# Nanobody Mutations Against Elongation Factor P Hydroxylase

The target was elongation factor P hydroxylase from Gammaproteobacteria.

Target sequence: MHAIVPPASSPCSQSSAASASSVCASMALPIELEQLISVFHAVFFEPFNTQLIAHGQEPLYSPATPSQPAKIIFSHDYFASALHEVAHWCVAGAERRKLEDYGYWYAPDGRSEDQQKEFERVEVRPQALEWIFSVAAGQPFRVSADNLAQGLGPSGAFKQAICDQAQVFCREGLPSRPAMFVEALEQAFGQSHTLNPAHYVIDAL

Starting nanobody, numbered sequentially along its chain: QVQLQESGGGLVQPGGSLRLSCAASGSTFSIIFMGWYRQPPGKQREWVATIITESLAIYADSVKGRFAISRDNAKNTVYLQMNDLKPEDTAVYYCNAFRRSGSSWGQGTQVTVSS

Predicted complex (target, then binder):
Amino acid sequence: MHAIVPPASSPCSQSSAASASSVCASMALPIELEQLISVFHAVFFEPFNTQLIAHGQEPLYSPATPSQPAKIIFSHDYFASALHEVAHWCVAGAERRKLEDYGYWYAPDGRSEDQQKEFERVEVRPQALEWIFSVAAGQPFRVSADNLAQGLGPSGAFKQAICDQAQVFCREGLPSRPAMFVEALEQAFGQSHTLNPAHYVIDAL
Amino acid sequence: QVQLQESGGGLVQPGGSLRLSCAASGSTFSIIFMGWYRQPPGKQREWVATIITESLAIYADSVKGRFAISRDNAKNTVYLQMNDLKPEDTAVYYCNAFRRSGSSWGQGTQVTVSS
Repeated sequence: MHAIVPPASSPCSQSSAASASSVCASMALPIELEQLISVFHAVFFEPFNTQLIAHGQEPLYSPATPSQPAKIIFSHDYFASALHEVAHWCVAGAERRKLEDYGYWYAPDGRSEDQQKEFERVEVRPQALEWIFSVAAGQPFRVSADNLAQGLGPSGAFKQAICDQAQVFCREGLPSRPAMFVEALEQAFGQSHTLNPAHYVIDAL
Repeated sequence: QVQLQESGGGLVQPGGSLRLSCAASGSTFSIIFMGWYRQPPGKQREWVATIITESLAIYADSVKGRFAISRDNAKNTVYLQMNDLKPEDTAVYYCNAFRRSGSSWGQGTQVTVSS
């Protein structure tokens, strides 16, 4: 009796590159990003029925259906873009995860000053988590402001609020999904002491 | 690369217990996480449990409170303690080692829960 290798039941996040060879070559991912996607799936695919998907034209969250897992789709194929979307997913509650989401503040042509203030308000918690995930993965973090059309970077108040929120997470602990992800990232990327508040100082931003 | 050898399967009555073992050998330094999957007769393989760190394990809802996964890092061995077994737990149980380069799988061990 020959040993029978069991079939794989979970598809890996294979870049479903089109058959065209030039498109397939442009869809290759950096090794660290492939590892990040694989780590996400090892932790969250089964218990949360959720995939992390590269090659999005725009960020998109698609909730699960009876036949398909939920999908966190990120754009630009950057490590930071993936962590950014995972951080938003971690902030979303169970009812919010039942809904399709094109990101919190979609404004392709830039934001008014009032829209920018509201963007910054809702982004504090997700970007504090993104910073913590970046430390856990041994990756740099930069605050995302996305208002370059008006020549404005992130406000000092916004940076300070992200820093303060990261300090709160270090002092009080992380919610369940972020806590699991930090432990998995540390193990996969060889990091430790992610919740040391010394990482999260305003001068690092 | 990594070889996984499961053991401890067998026939047990409903309400009984079994302890599965999975010994890893080869390039074990490349293993990031270990876990258990099972394939019931005529069904797709399904996830059972994953051990992320010695203090963090996650379980499928169908086995929470009845199954406990643990790891002995010195022996590169993962265990699945299965208590209060039910007929629906009948399956081939597969050990899985998640590695940077992909998963490694054992050959499986049969667990049969029958009156």

Nothing was measured in the lab: all structures and outcomes here are computed predictions.

## CDR2 and the surface around target E183

Step 1 made T53→K and L56→R in the binder's CDR2. T53 had hydrogen-bonded to target E183, while L56 lay against target M180 and E183. The variant was expected to be a much weaker binder and was dropped. No reliable binding geometry emerged. Positive charges might seem suited to a glutamate, but these long side chains may not have fitted.

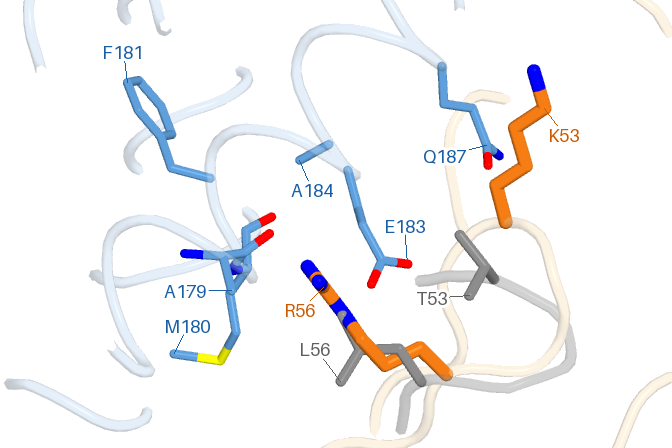
T53→K and L56→R laid onto the earlier pose near target M180 and E183, with old side chains gray, new ones orange and target residues blue. Throughout, dashed lines are the polar contacts of just the one model drawn; the text counts only contacts that most of the models share.

Step 2 tried I58→H alone, replacing a CDR2 residue that touched target V43 and P47. A far weaker binder was expected, so I58 stayed. The complex could not be modelled with confidence, perhaps because a polar ring suited this nonpolar patch poorly.

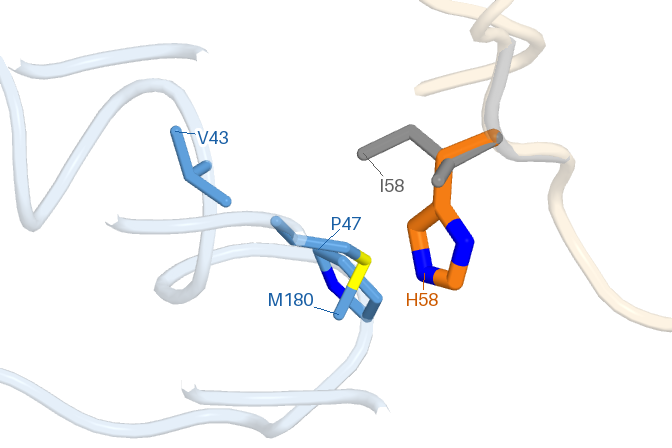
I58→H laid onto the earlier pose, with target V43, P47 and M180.

Step 3 paired T53→S, at the hydrogen bond to target E183, with S103→H in CDR3, where the serine had no lasting target contact. Expected to be a stronger binder, this became the best design so far. S53 kept the hydrogen bond without threonine's methyl group, and H103 made no persistent contact. Binder I32 lost its backbone hydrogen bond to target Q187, and binder I58 left target P47. These contacts did not explain the gain, and neither mutation could be credited alone.

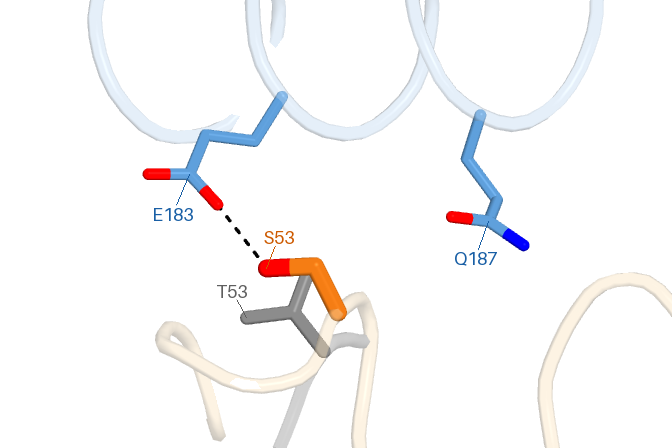
T53→S beside target E183 and Q187.

## CDR1 and CDR2 across the target helices

Step 4 combined F33→E in CDR1 with L56→R. F33 had rested on target V39, A42, A184 and Q187, and L56 on target M180 and E183. The pair was expected to give a much weaker binder and was discarded. With no dependable pose, the cause was uncertain, though a carboxylate among mostly nonpolar residues would probably be costly.

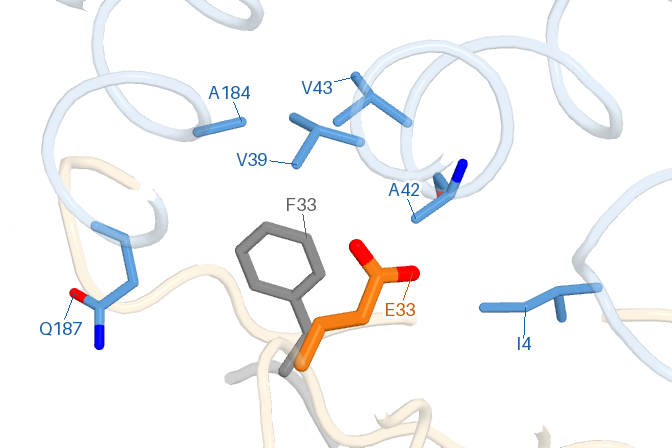
F33→E laid onto the earlier pose, with target V39, A42, V43, A184 and Q187.

Step 5 introduced I32→L, F33→L and I58→D. I32 had touched target A188, F33 the patch around target A42 and A184, and I58 target V43 and M180. This variant was expected to be a far weaker binder than the best design so far. Its placement was unresolved. The leucines preserved hydrophobic character, making the charge at position 58 a plausible but unisolated cause.

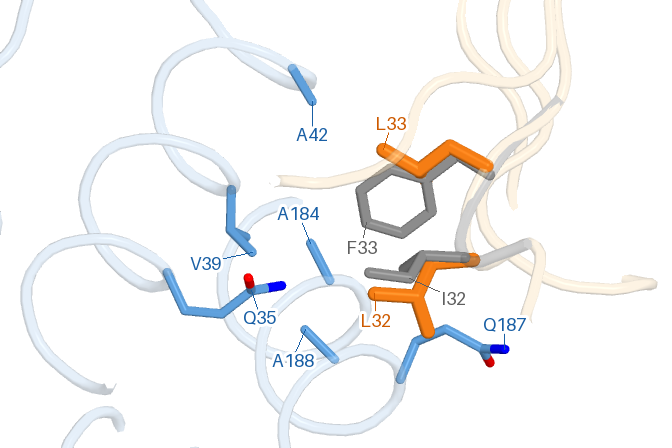
I32→L and F33→L laid onto the earlier pose, with target V39, A42, A184, Q187 and A188.

## CDR2 and CDR3 at target E183, A42 and Q35

Step 6 made S53→G, L56→P and, in CDR3, F98→L. S53 had hydrogen-bonded to target E183, L56 had met target M180 and E183, and F98 had covered target S38 and A42. The expected result was a much weaker binder, and none of the three was kept. No convincing complex formed. Proline may have distorted CDR2, or leucine may have covered the helix less well than a ring.

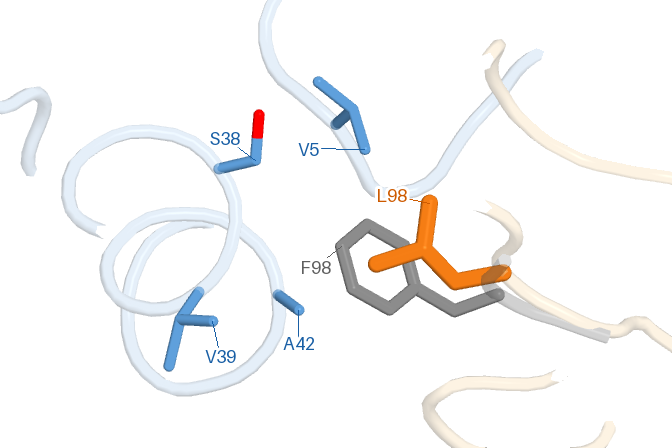
F98→L laid onto the earlier pose, with target S38, V39 and A42.

In step 7, L56→T changed the residue against target M180 and E183, and F98→K the one against target S38 and A42. Again a far weaker binder was expected, and both were set aside. The contacts could not be established, but lysine would have brought a charge to a patch with no acidic partner.

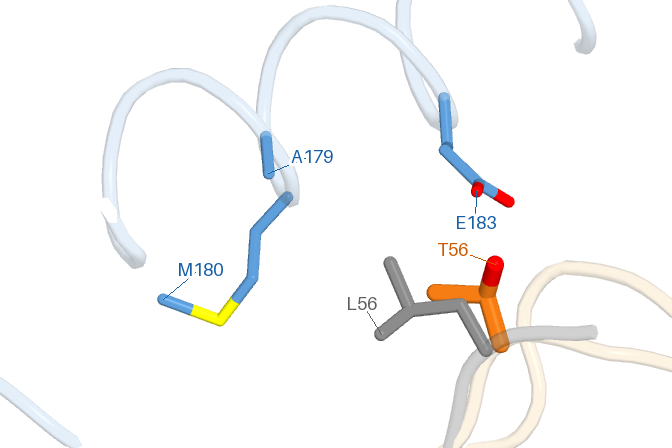
L56→T laid onto the earlier pose, with target A179, M180 and E183.

Step 8 joined S53→F to R100→I in CDR3. The serine had bonded to target E183, and the arginine lay along target Q35. The variant, expected to be a much weaker binder, was not retained. It lacked a trustworthy pose. A bulky ring may have crowded E183, although the isoleucine's share was unknown.

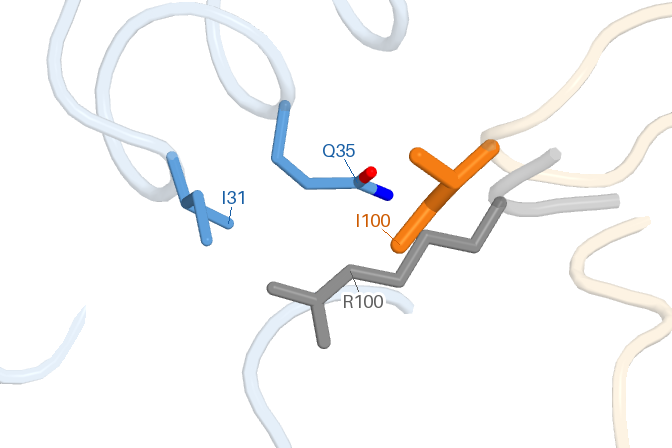
R100→I laid onto the earlier pose, with target I31 and Q35.

Step 9 tested S53→A, S55→G and H103→K. Both CDR2 serines had hydrogen-bonded to target E183, whereas H103 had no regular partner. Together the mutations were expected to make a far weaker binder, so the best design so far stood. The modelled arrangement was unreliable. Removing both hydroxyls may have left the target carboxylate short of donors.

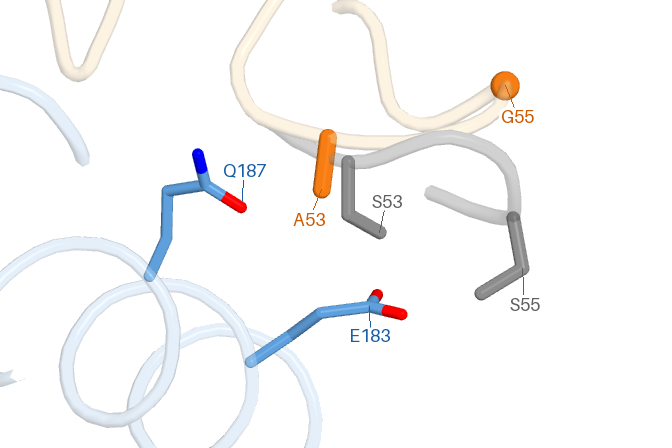
S53→A and S55→G beside target E183 and Q187.

Step 10 brought I52→P, I58→V and F98→R. I52 in CDR2 had contacted target E183 and A184, I58 target V43 and M180, and F98 target S38 and A42. A much weaker binder was expected, and the set was abandoned. No pose was credible. Proline's backbone constraint, valine's shorter reach or arginine's charge could each have contributed.

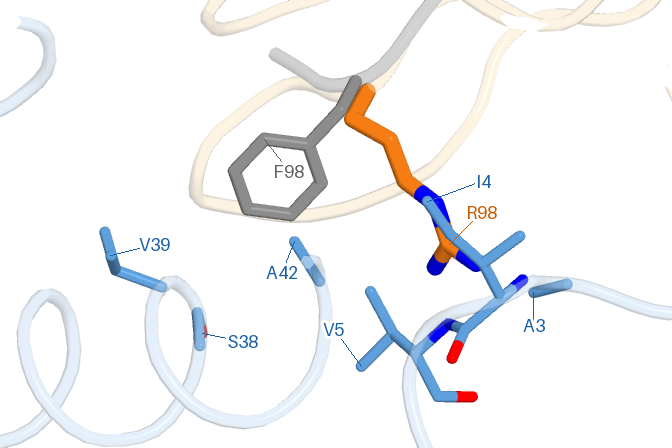
F98→R laid onto the earlier pose, with target S38, V39 and A42.

Step 11 made only L56→N, at the contact with target M180 and E183. This was expected to be a far weaker binder, so leucine remained. The variant had no well-defined placement. In this sequence background, the interface may have depended on leucine's nonpolar contact with the methionine.

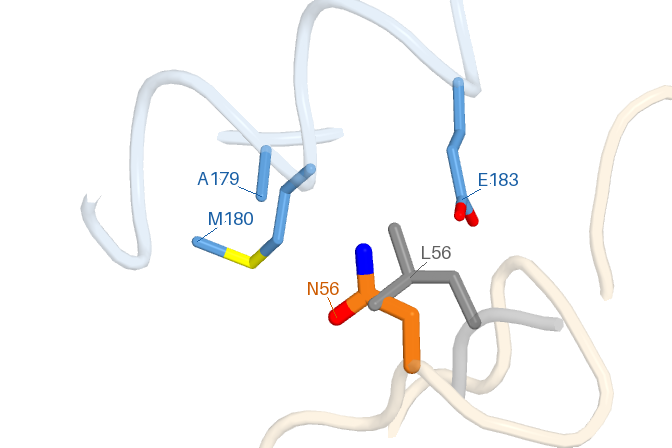
L56→N beside target A179, M180 and E183.

## CDR3 beside target Q35

Step 12 applied R100→L alone to the residue lying along target Q35. The variant was expected to be a much stronger binder and became the best design so far. L100 still touched Q35, but the nanobody shifted: its I32 gained contact with target Q187 and its F98 with target V39, while its I58 left target V43. Replacing a long, charged side chain with a compact nonpolar one probably let CDR3 settle against the helix. Isoleucine had been tried here only alongside S53→F, so the two could not be compared directly.

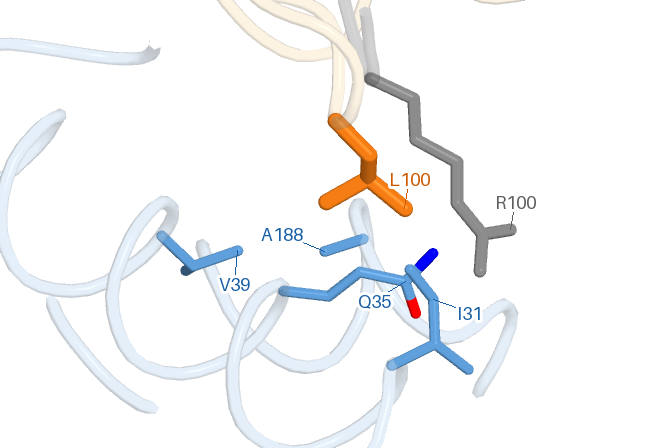
R100→L with target I31, Q35, V39 and A188.

Step 13 combined L100→H, at the target Q35 contact, with G102→L, at a CDR3 position with no sustained target contact. The expectation was a weaker binder, and L100 and G102 were retained. H100 hydrogen-bonded to Q35, while L102 found no steady partner. The pose moved, with binder F33 trading target V43 for V39, binder S53 reaching target Q187 and binder I58 regaining target V43. The hydrogen bond may have been worth less than leucine's packing, or losing glycine may have strained the loop.

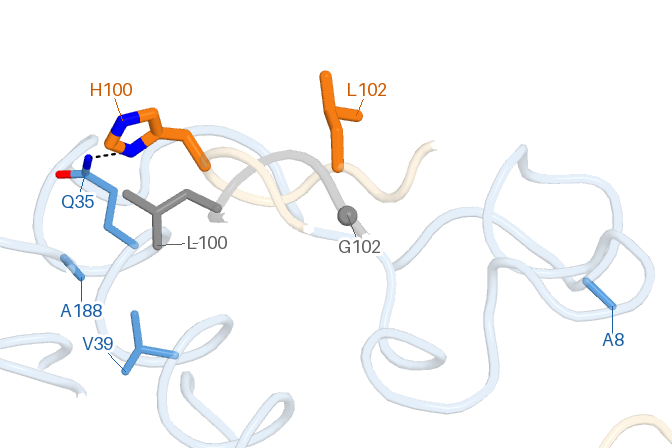
L100→H and G102→L with target Q35, V39 and A188.

## CDR1 and CDR2 along target E183 and Q187

Step 14 made F29→S and F33→V in CDR1, together with L56→N. F29 had no stable target contact, F33 had touched target A42, V43, A184 and Q187, and L56 target M180 and E183. The combination was expected to be a stronger binder and took over as the best design so far.

In a shifted pose, the backbones of binder S29 and I31 hydrogen-bonded to target Q187. V33 only grazed target A42 and V43, but binder I32 reached target A184 and binder I58 returned to target P47. N56 kept leucine's contacts and added a hydrogen bond to target E183. Since L56→N alone had fared so poorly in step 11, its effect apparently depended on context. The smaller CDR1 residues, or the earlier L100, may have allowed a pose that accommodated it.

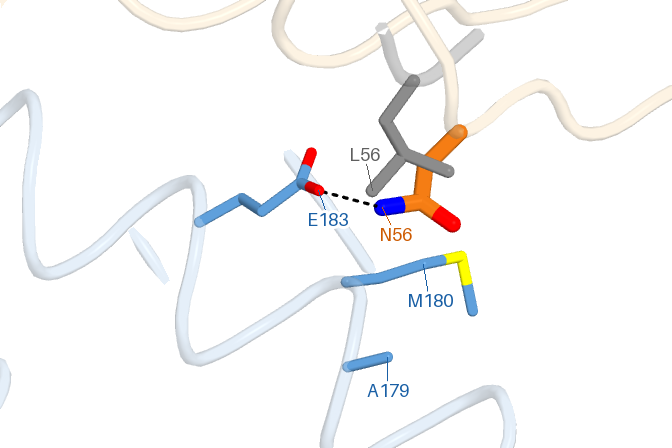
L56→N beside target A179, M180 and E183.

Step 15 tried S53→G and N56→T. Both old residues had hydrogen-bonded to target E183, and N56 also lay against it and target M180. The variant was expected to be a comparable binder and was not adopted. G53 only brushed target E183 and Q187, while T56 kept the M180 contact and the E183 hydrogen bond. Binder S29 and I31 lost their backbone bonds to target Q187. The contacts did not explain the unchanged outcome, though T56 may have satisfied E183 well enough.

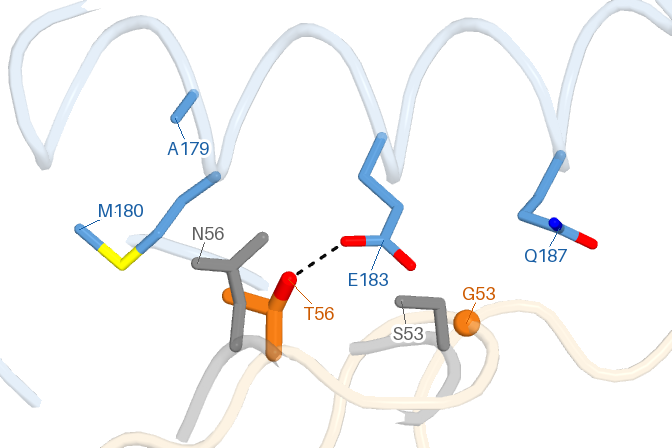
S53→G and N56→T with target M180, E183 and Q187.

## What the target favors

The best design overall came from step 14 and carried F29→S, F33→V, T53→S, L56→N, R100→L and S103→H. It had a confidently modelled interface and was expected to be a much stronger binder than the start.

Final sequence: QVQLQESGGGLVQPGGSLRLSCAASGSTSSIIVMGWYRQPPGKQREWVATIISESNAIYADSVKGRFAISRDNAKNTVYLQMNDLKPEDTAVYYCNAFRLSGHSWGQGTQVTVSS

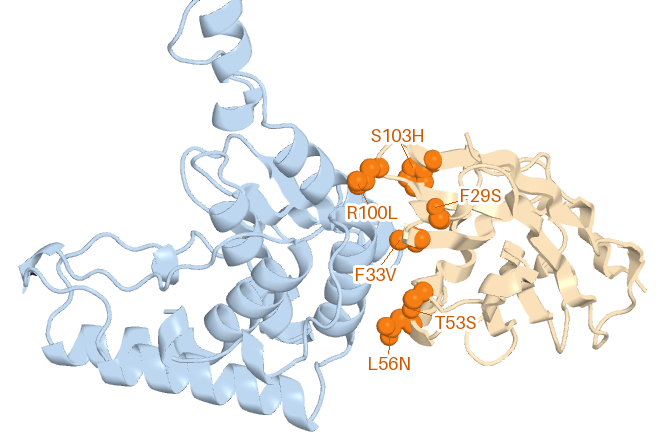
The whole final complex, with the target pale blue, the binder pale orange and side chains that differ from the start as orange spheres.

The predictions favored hydrophobic binder residues across the target helices. The clearest case was L100, against target Q35 and A188. Binder F98 covered target S38, V39 and A42, and binder I32 met target A184, Q187 and A188. Binder I52 bridged target V43 and the helix bearing M180, while binder I58 touched target P47 and M180. Framework Y37 and W47, never varied, lay against the target loop at E46.

Around target E183, the predictions favored small, neutral hydrogen-bond donors such as binder S53 and N56, although polar residues at 56 were tolerated only after CDR1 and position 100 had changed. Target Q187 was met by the CDR1 backbone, in a design with smaller side chains at binder positions 29 and 33.

The predictions disfavored histidine at binder position 58 and preferred leucine to arginine at 100. Variants with charges at 33, 53, 56, 58 or 98, prolines at 52 or 56, or a ring at 53 also fared poorly, but each carried other mutations, so those warnings are less certain.